Side-chain substitutions in a minibinder for V-type ATP synthase subunit F

The target is subunit F of a bacterial V-type ATP synthase.

Target sequence: MKFFCIADEDTVRGFRLAGVAGEAAAAAGEASRLLEKVMNEPDCAIVILTSTVADLIRDRVEELRLERDCPLIVEIPGPEGRAAGTRSLRDFVQEAVGIRLGQSEGP

Starting binder sequence: MSEKEKKEIEKAKEKQMKRIEKLMKRAEKLMKKKPARYVAKALKGYLEAHQWLLKIPQGKAFIDQAKEDVDILEEGIDELEKKAENN

Backbone model:
Amino acid sequence: MKFFCIADEDTVRGFRLAGVAGEAAAAAGEASRLLEKVMNEPDCAIVILTSTVADLIRDRVEELRLERDCPLIVEIPGPEGRAAGTRSLRDFVQEAVGIRLGQSEGP
Amino acid sequence: MSEKEKKEIEKAKEKQMKRIEKLMKRAEKLMKKKPARYVAKALKGYLEAHQWLLKIPQGKAFIDQAKEDVDILEEGIDELEKKAENN
């Protein structure tokens, strides 16, 4: 299992110091190219995205989650701090499960 | 970061890792159903990432976000199990 980080420069630098390979992306084209590079790896990779980068290519990220068993995608908070990925995950699970998630009706 | 704070974060990491492992086993028992595979795939990603949590700038924020995400995934597993029991 091999990790690859696609994020802002500072986050990539932090992961590199921890021993995780990564490349910075500031635009959708860069992020998409890097994601496709990982998709062509022979081993199942774990791709770590900041929420900001994931939002640049949100449709592609969600398509990948549904179409492939690999790579595994993990979203983390970026420098902005707020996690758009939490809402996207809820939508993903709702679609996958086929029911509305959240507060259930009490008796 | 104080030594006390480091120990608290490490303890939270271990607790969350154990929770994710239990949820992943539940999801894997449902793996014949496509929605359960998607949920298990997400849980596996979070489990594998935990070994790096303290080493990255977003370590604590990552733990907090993963906690919220795992709650969502658990809700999905709960619903899938209900459907399987009604089969």

Every structure and every effect on binding described here is a computational prediction, not a measurement.

The first design introduces Y38K and F62W into the starting binder, and predicted affinity rises. Y38, in helix 2, has no steady partner, whereas lysine forms a salt bridge with target D69. In helix 3, F62 only grazes target P77, while the larger tryptophan lies against both I76 and P77. Either substitution could be responsible. Both are kept, and this design becomes the reference, the basis for further substitution and comparison.

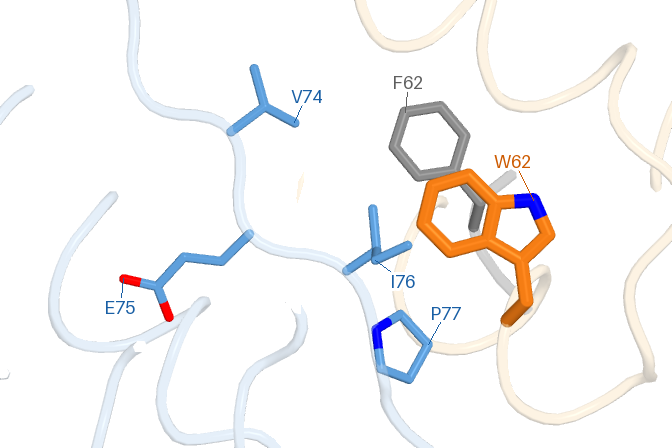
F62W beside target V74, I76 and P77, with the old side chain gray, the new one orange and target residues blue. The close-ups each come from a single predicted structure, whose polar contacts are dashed; the text follows the consensus of the predictions, so the two can differ.

A49L with E68S is predicted to be severely damaging. In the reference, binder A49 rests on target I46 and binder E68 hydrogen bonds to target T86. The variant cannot be placed reliably on the target, so crowding by leucine and loss of that bond remain conjectures.

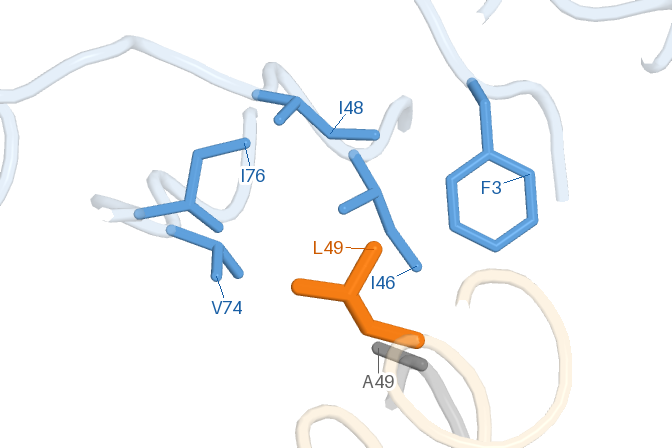
A49L near target F3, I46, I48 and V74.

A42K alone is expected to enhance affinity greatly. Alanine makes no lasting contact, but lysine extends from helix 2 along target D69, L72 and F92 and hydrogen bonds to the backbone of target R65 and R68. The site appears to suit both parts of lysine: a hydrocarbon stem that covers nonpolar surface and an ammonium tip that donates to carbonyl oxygens. K42 joins the reference.

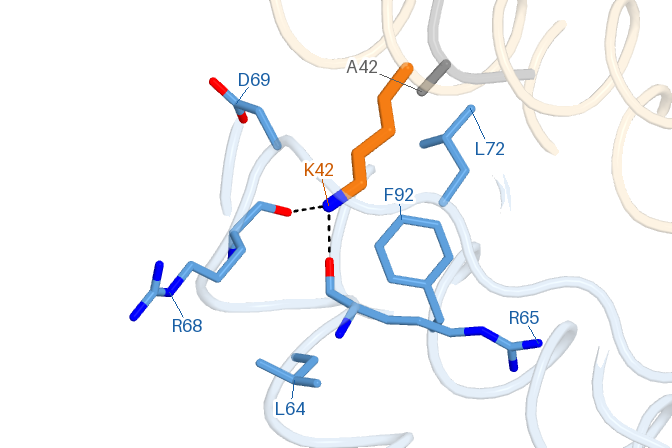
A42K among target R65, R68, D69, L72 and F92.

With K38Q and W62V, predicted affinity falls. Glutamine gives up the now marginal contact of K38 with target D69. Valine still meets target I76 and P77, though it offers less surface than tryptophan. The binder also shifts, and its Y46 loses a hydrogen bond to the backbone of target I73. The reference keeps K38 and W62.

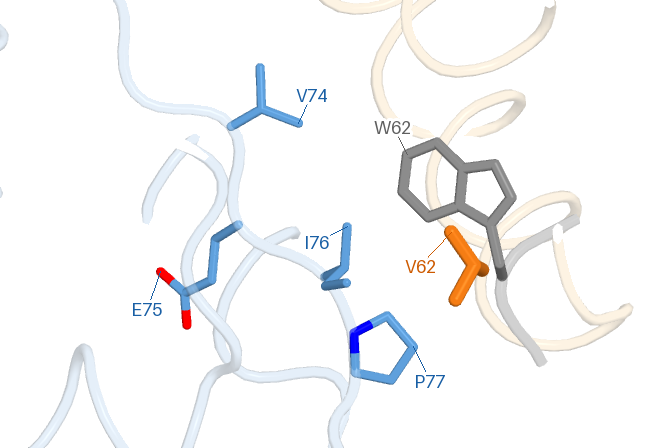
W62V beside target V74, I76 and P77.

Combining E48I and L53F is predicted to destabilize the complex markedly. Binder position 48 trades target M1 for F3. L53 nestles among target F3, F15, I48 and V74, but phenylalanine lies against I76 and P77 instead, in a shifted arrangement that costs binder K42 its backbone hydrogen bonds. The ring may fit poorly where leucine sits, although its effect is not isolated.

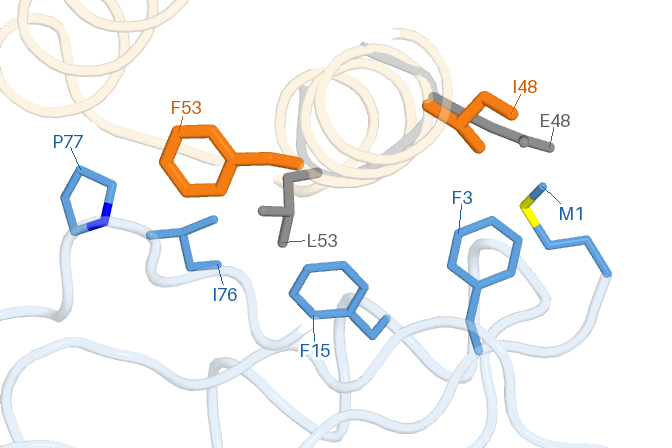
L53F and E48I with target M1, F3, F15, I76 and P77, the old binder superimposed on the new pose.

A49Y is expected to reduce affinity. Tyrosine retains alanine's contact with target I46 and adds F3 and V74, yet neighbors in helix 2 lose theirs: H50 leaves target V74, and L53 leaves target I48. Taken with the design containing A49L, this suggests that a small residue here lets the helix settle closely against the target's strands.

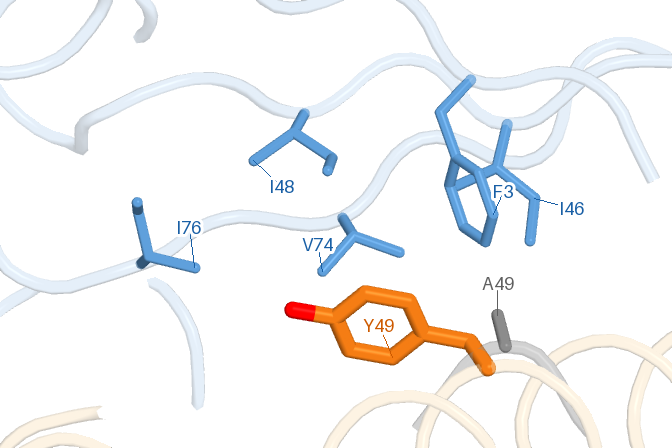
A49Y facing target F3, I46, I48 and V74.

Predicted affinity drops sharply with I72A and L80R. In the reference, these helix 3 residues lie along a target helix, I72 against T86, L89, R90 and V93, and L80 against V97. Shortening one and charging the other plausibly removes hydrophobic support, but no dependable model of the complex emerges to confirm this.

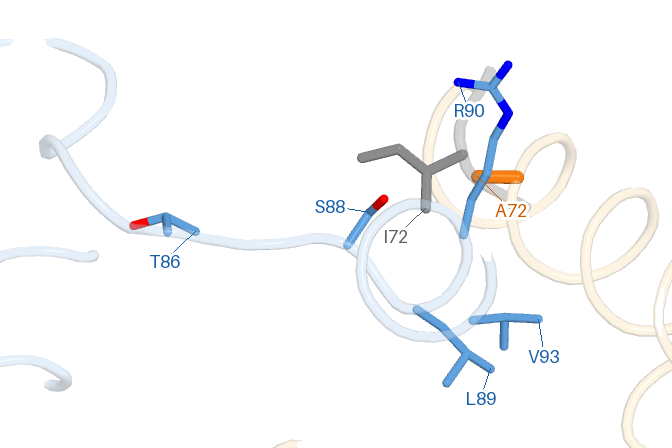
I72A opposite target T86, L89, R90 and V93.

I56W together with K83V is predicted to be tolerated, with no clear gain. Binder position 56 moves from target F15 to A18, and position 83 exchanges glancing contacts with target V97 and G98 for packing against L101. These trades seem roughly even, and the reference is unchanged.

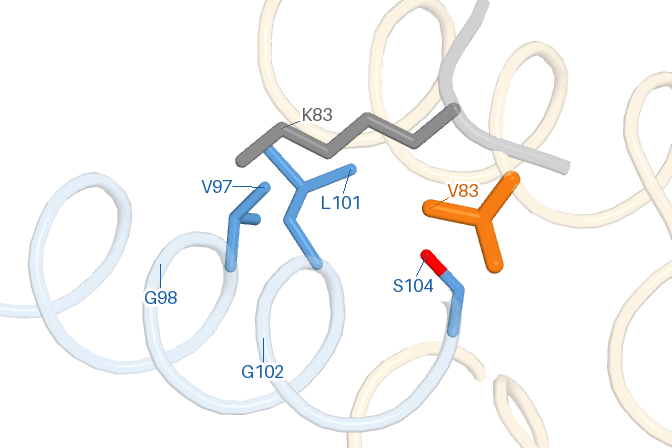
K83V near target V97, G98 and L101.

The design bearing V39I and Y46M is predicted to destabilize the complex. Isoleucine keeps valine's contact with target A96 and adds V97. Y46 packs against target L72, I73, V74 and F92 and hydrogen bonds to the I73 backbone, whereas methionine reaches only L89 and F92. Losing the ring and its hydroxyl probably outweighs any gain at position 39.

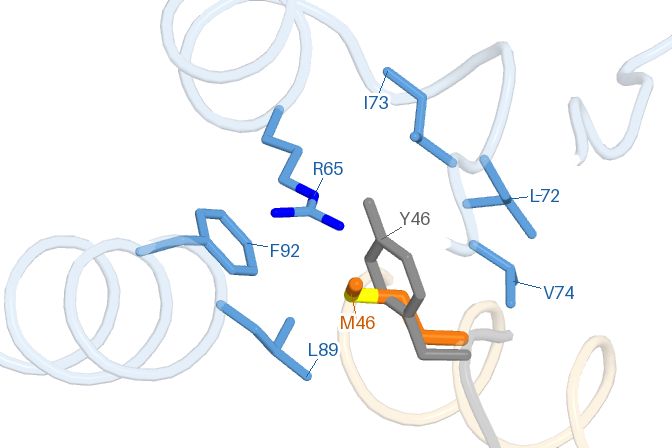
Y46M among target L72, I73, V74, L89 and F92.

K38T paired with E79Y is expected to lower affinity. Threonine loses lysine's faint contact with target D69, while tyrosine covers target I99 as well as the V97 that glutamate touches. The binder changes position, however, drawing its I72 away from target T86 and L89 and its Y46 away from target V74. The local gain may come at the expense of central packing.

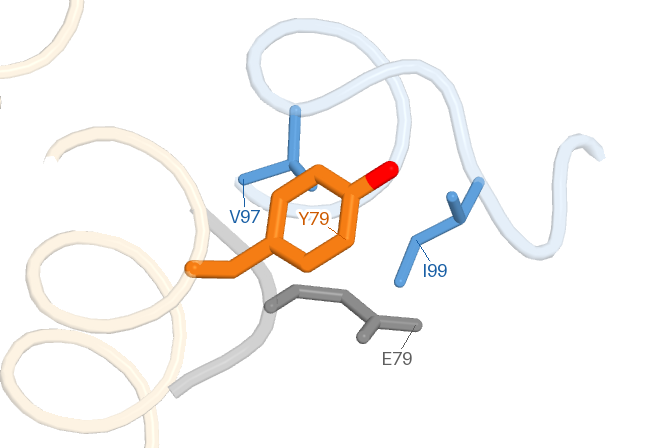
E79Y beside target V97 and I99.

K42F is predicted to be highly damaging. Phenylalanine merely brushes target L72 and cannot replace lysine's hydrogen bonds to the backbone of target R65 and R68. Since alanine also fares far worse than lysine, the site seems to call for flexible reach and a polar tip, which bulk alone does not supply.

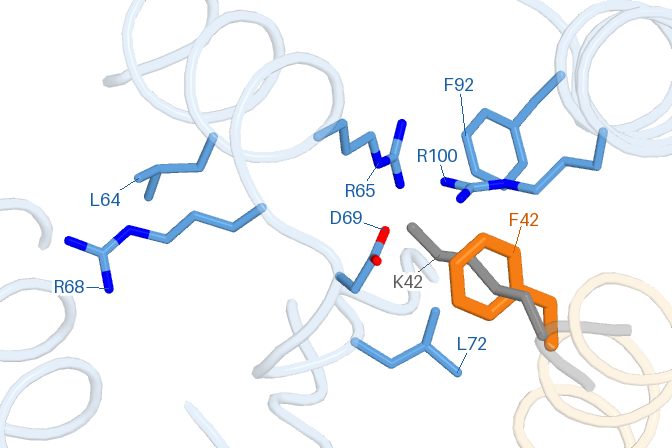
K42F with target R65, R68, D69, L72 and F92.

When Y46M is combined with I72V, predicted affinity declines. Valine preserves isoleucine's contacts with target L89, R90 and V93 but misses T86, and methionine again forfeits the hydrogen bond to target I73. Two unfavorable designs now share Y46M, which points to a preference for tyrosine, although neither tests it alone.

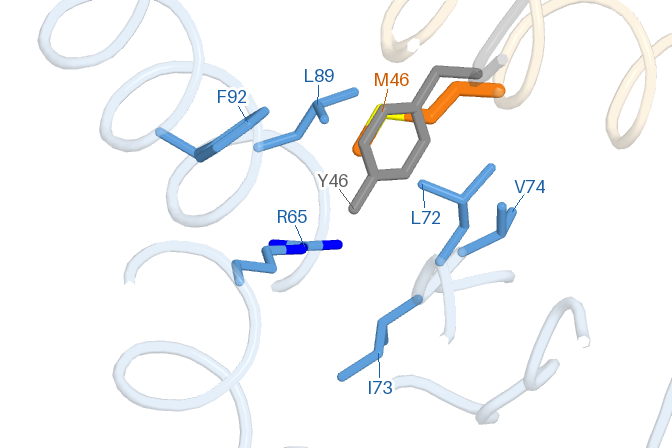
Y46M near target R65, I73, V74, L89 and F92.

W52Q and P57L together are predicted to be advantageous. Glutamine maintains tryptophan's contact with target F3. In the loop after helix 2, P57 has no consistent partner, while leucine reaches target F15 and I76. New hydrogen bonds also link binder Y46 to target R65 and binder Q65 to the backbone of target E75. The added nonpolar packing is a reasonable explanation, but either substitution may contribute, and both enter the reference.

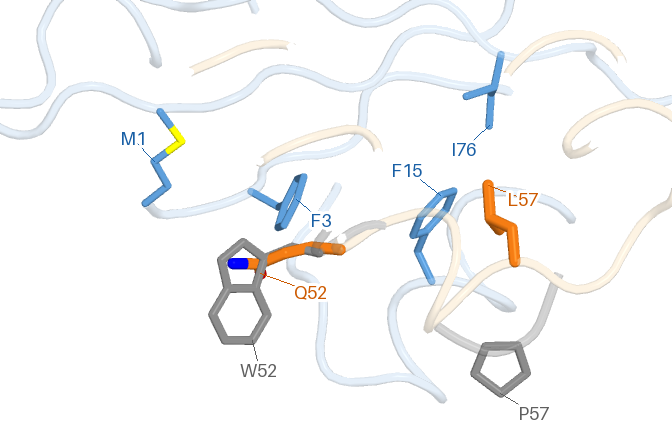
W52Q and P57L with target M1, F3, F15 and I76.

G76W is expected to reduce affinity substantially. Glycine in helix 3 scarcely meets target V93 and V97, while tryptophan contacts both and Q94 too. Elsewhere the two newly gained hydrogen bonds disappear, and binder W62 loses target V74. A large ring between the helices may act as a wedge, disturbing distant contacts.

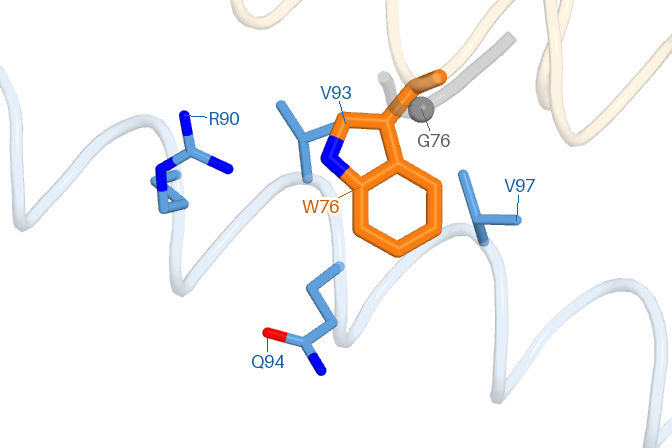
G76W opposite target V93, Q94 and V97.

The conservative pair E48D and D69E leaves predicted affinity about the same. Either acid at binder position 48 only skims target M1. At binder position 69, glutamate still touches target T86 and L89 but lacks aspartate's hydrogen bond to T86. These changes in length appear tolerable together, and neither is adopted.

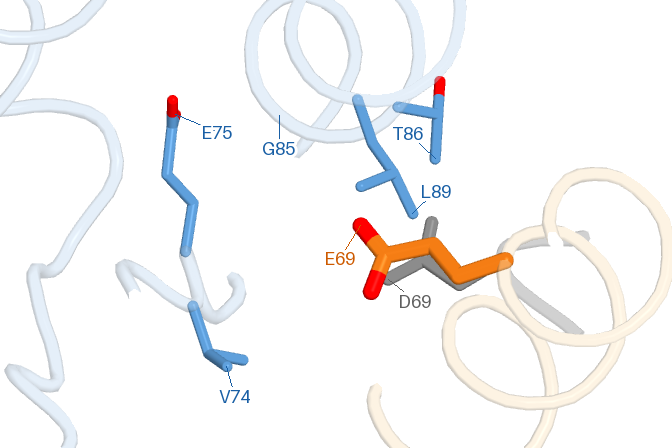
Binder D69E beside target G85, T86 and L89.

Q52M is predicted to be damaging. Methionine keeps glutamine's contact with target F3 and adds V20, so the contacts do not explain the result. Q52 stays.

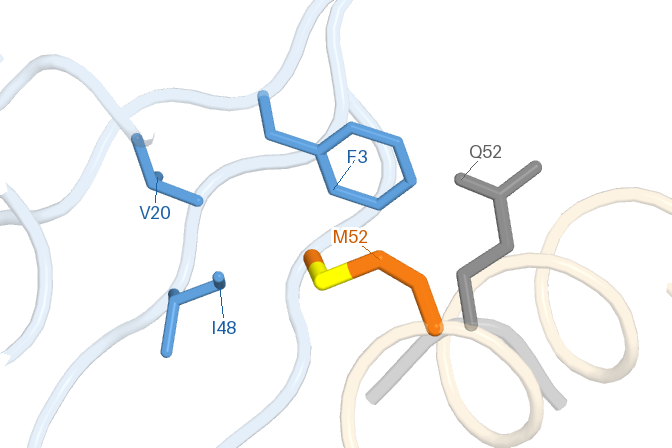
Q52M near target F3, V20 and I48.

The best design of the series carries Y38K, A42K, W52Q, P57L and F62W. Its interface is modelled with confidence, and its predicted binding is far better than that of the starting binder.

Final binder sequence: MSEKEKKEIEKAKEKQMKRIEKLMKRAEKLMKKKPARKVAKKLKGYLEAHQQLLKILQGKAWIDQAKEDVDILEEGIDELEKKAENN

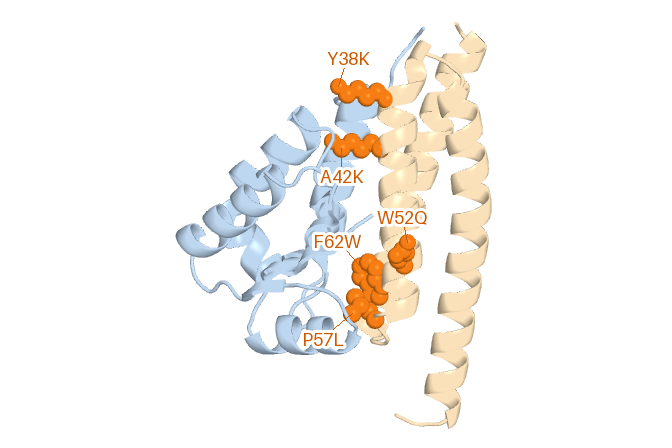
The whole final complex, with the target pale blue, the binder pale orange and side chains that differ from the start as orange spheres.

For this target, the predictions favor a binder that combines close nonpolar packing with hydrogen bonds to the target's backbone. The clearest preference is for lysine at binder position 42, reaching the backbone of target R65 and R68. Paired substitutions suggest tyrosine at 46 for both packing and hydrogen bonding, leucine at 53 among target F3, F15, I48 and V74, and aliphatic residues at 72 and 80 along the target helix. With the same caution, they support L57 and W62 around target I76, and K38 near target D69.

The predictions also favor keeping binder positions 49 and 76 small, and glutamine over methionine at 52, while 56 and 83 appear more permissive. They argue against an aromatic ring at 42, against trimming or charging the hydrophobic face of helix 3, and against bulk that gains local contacts while displacing those already in place.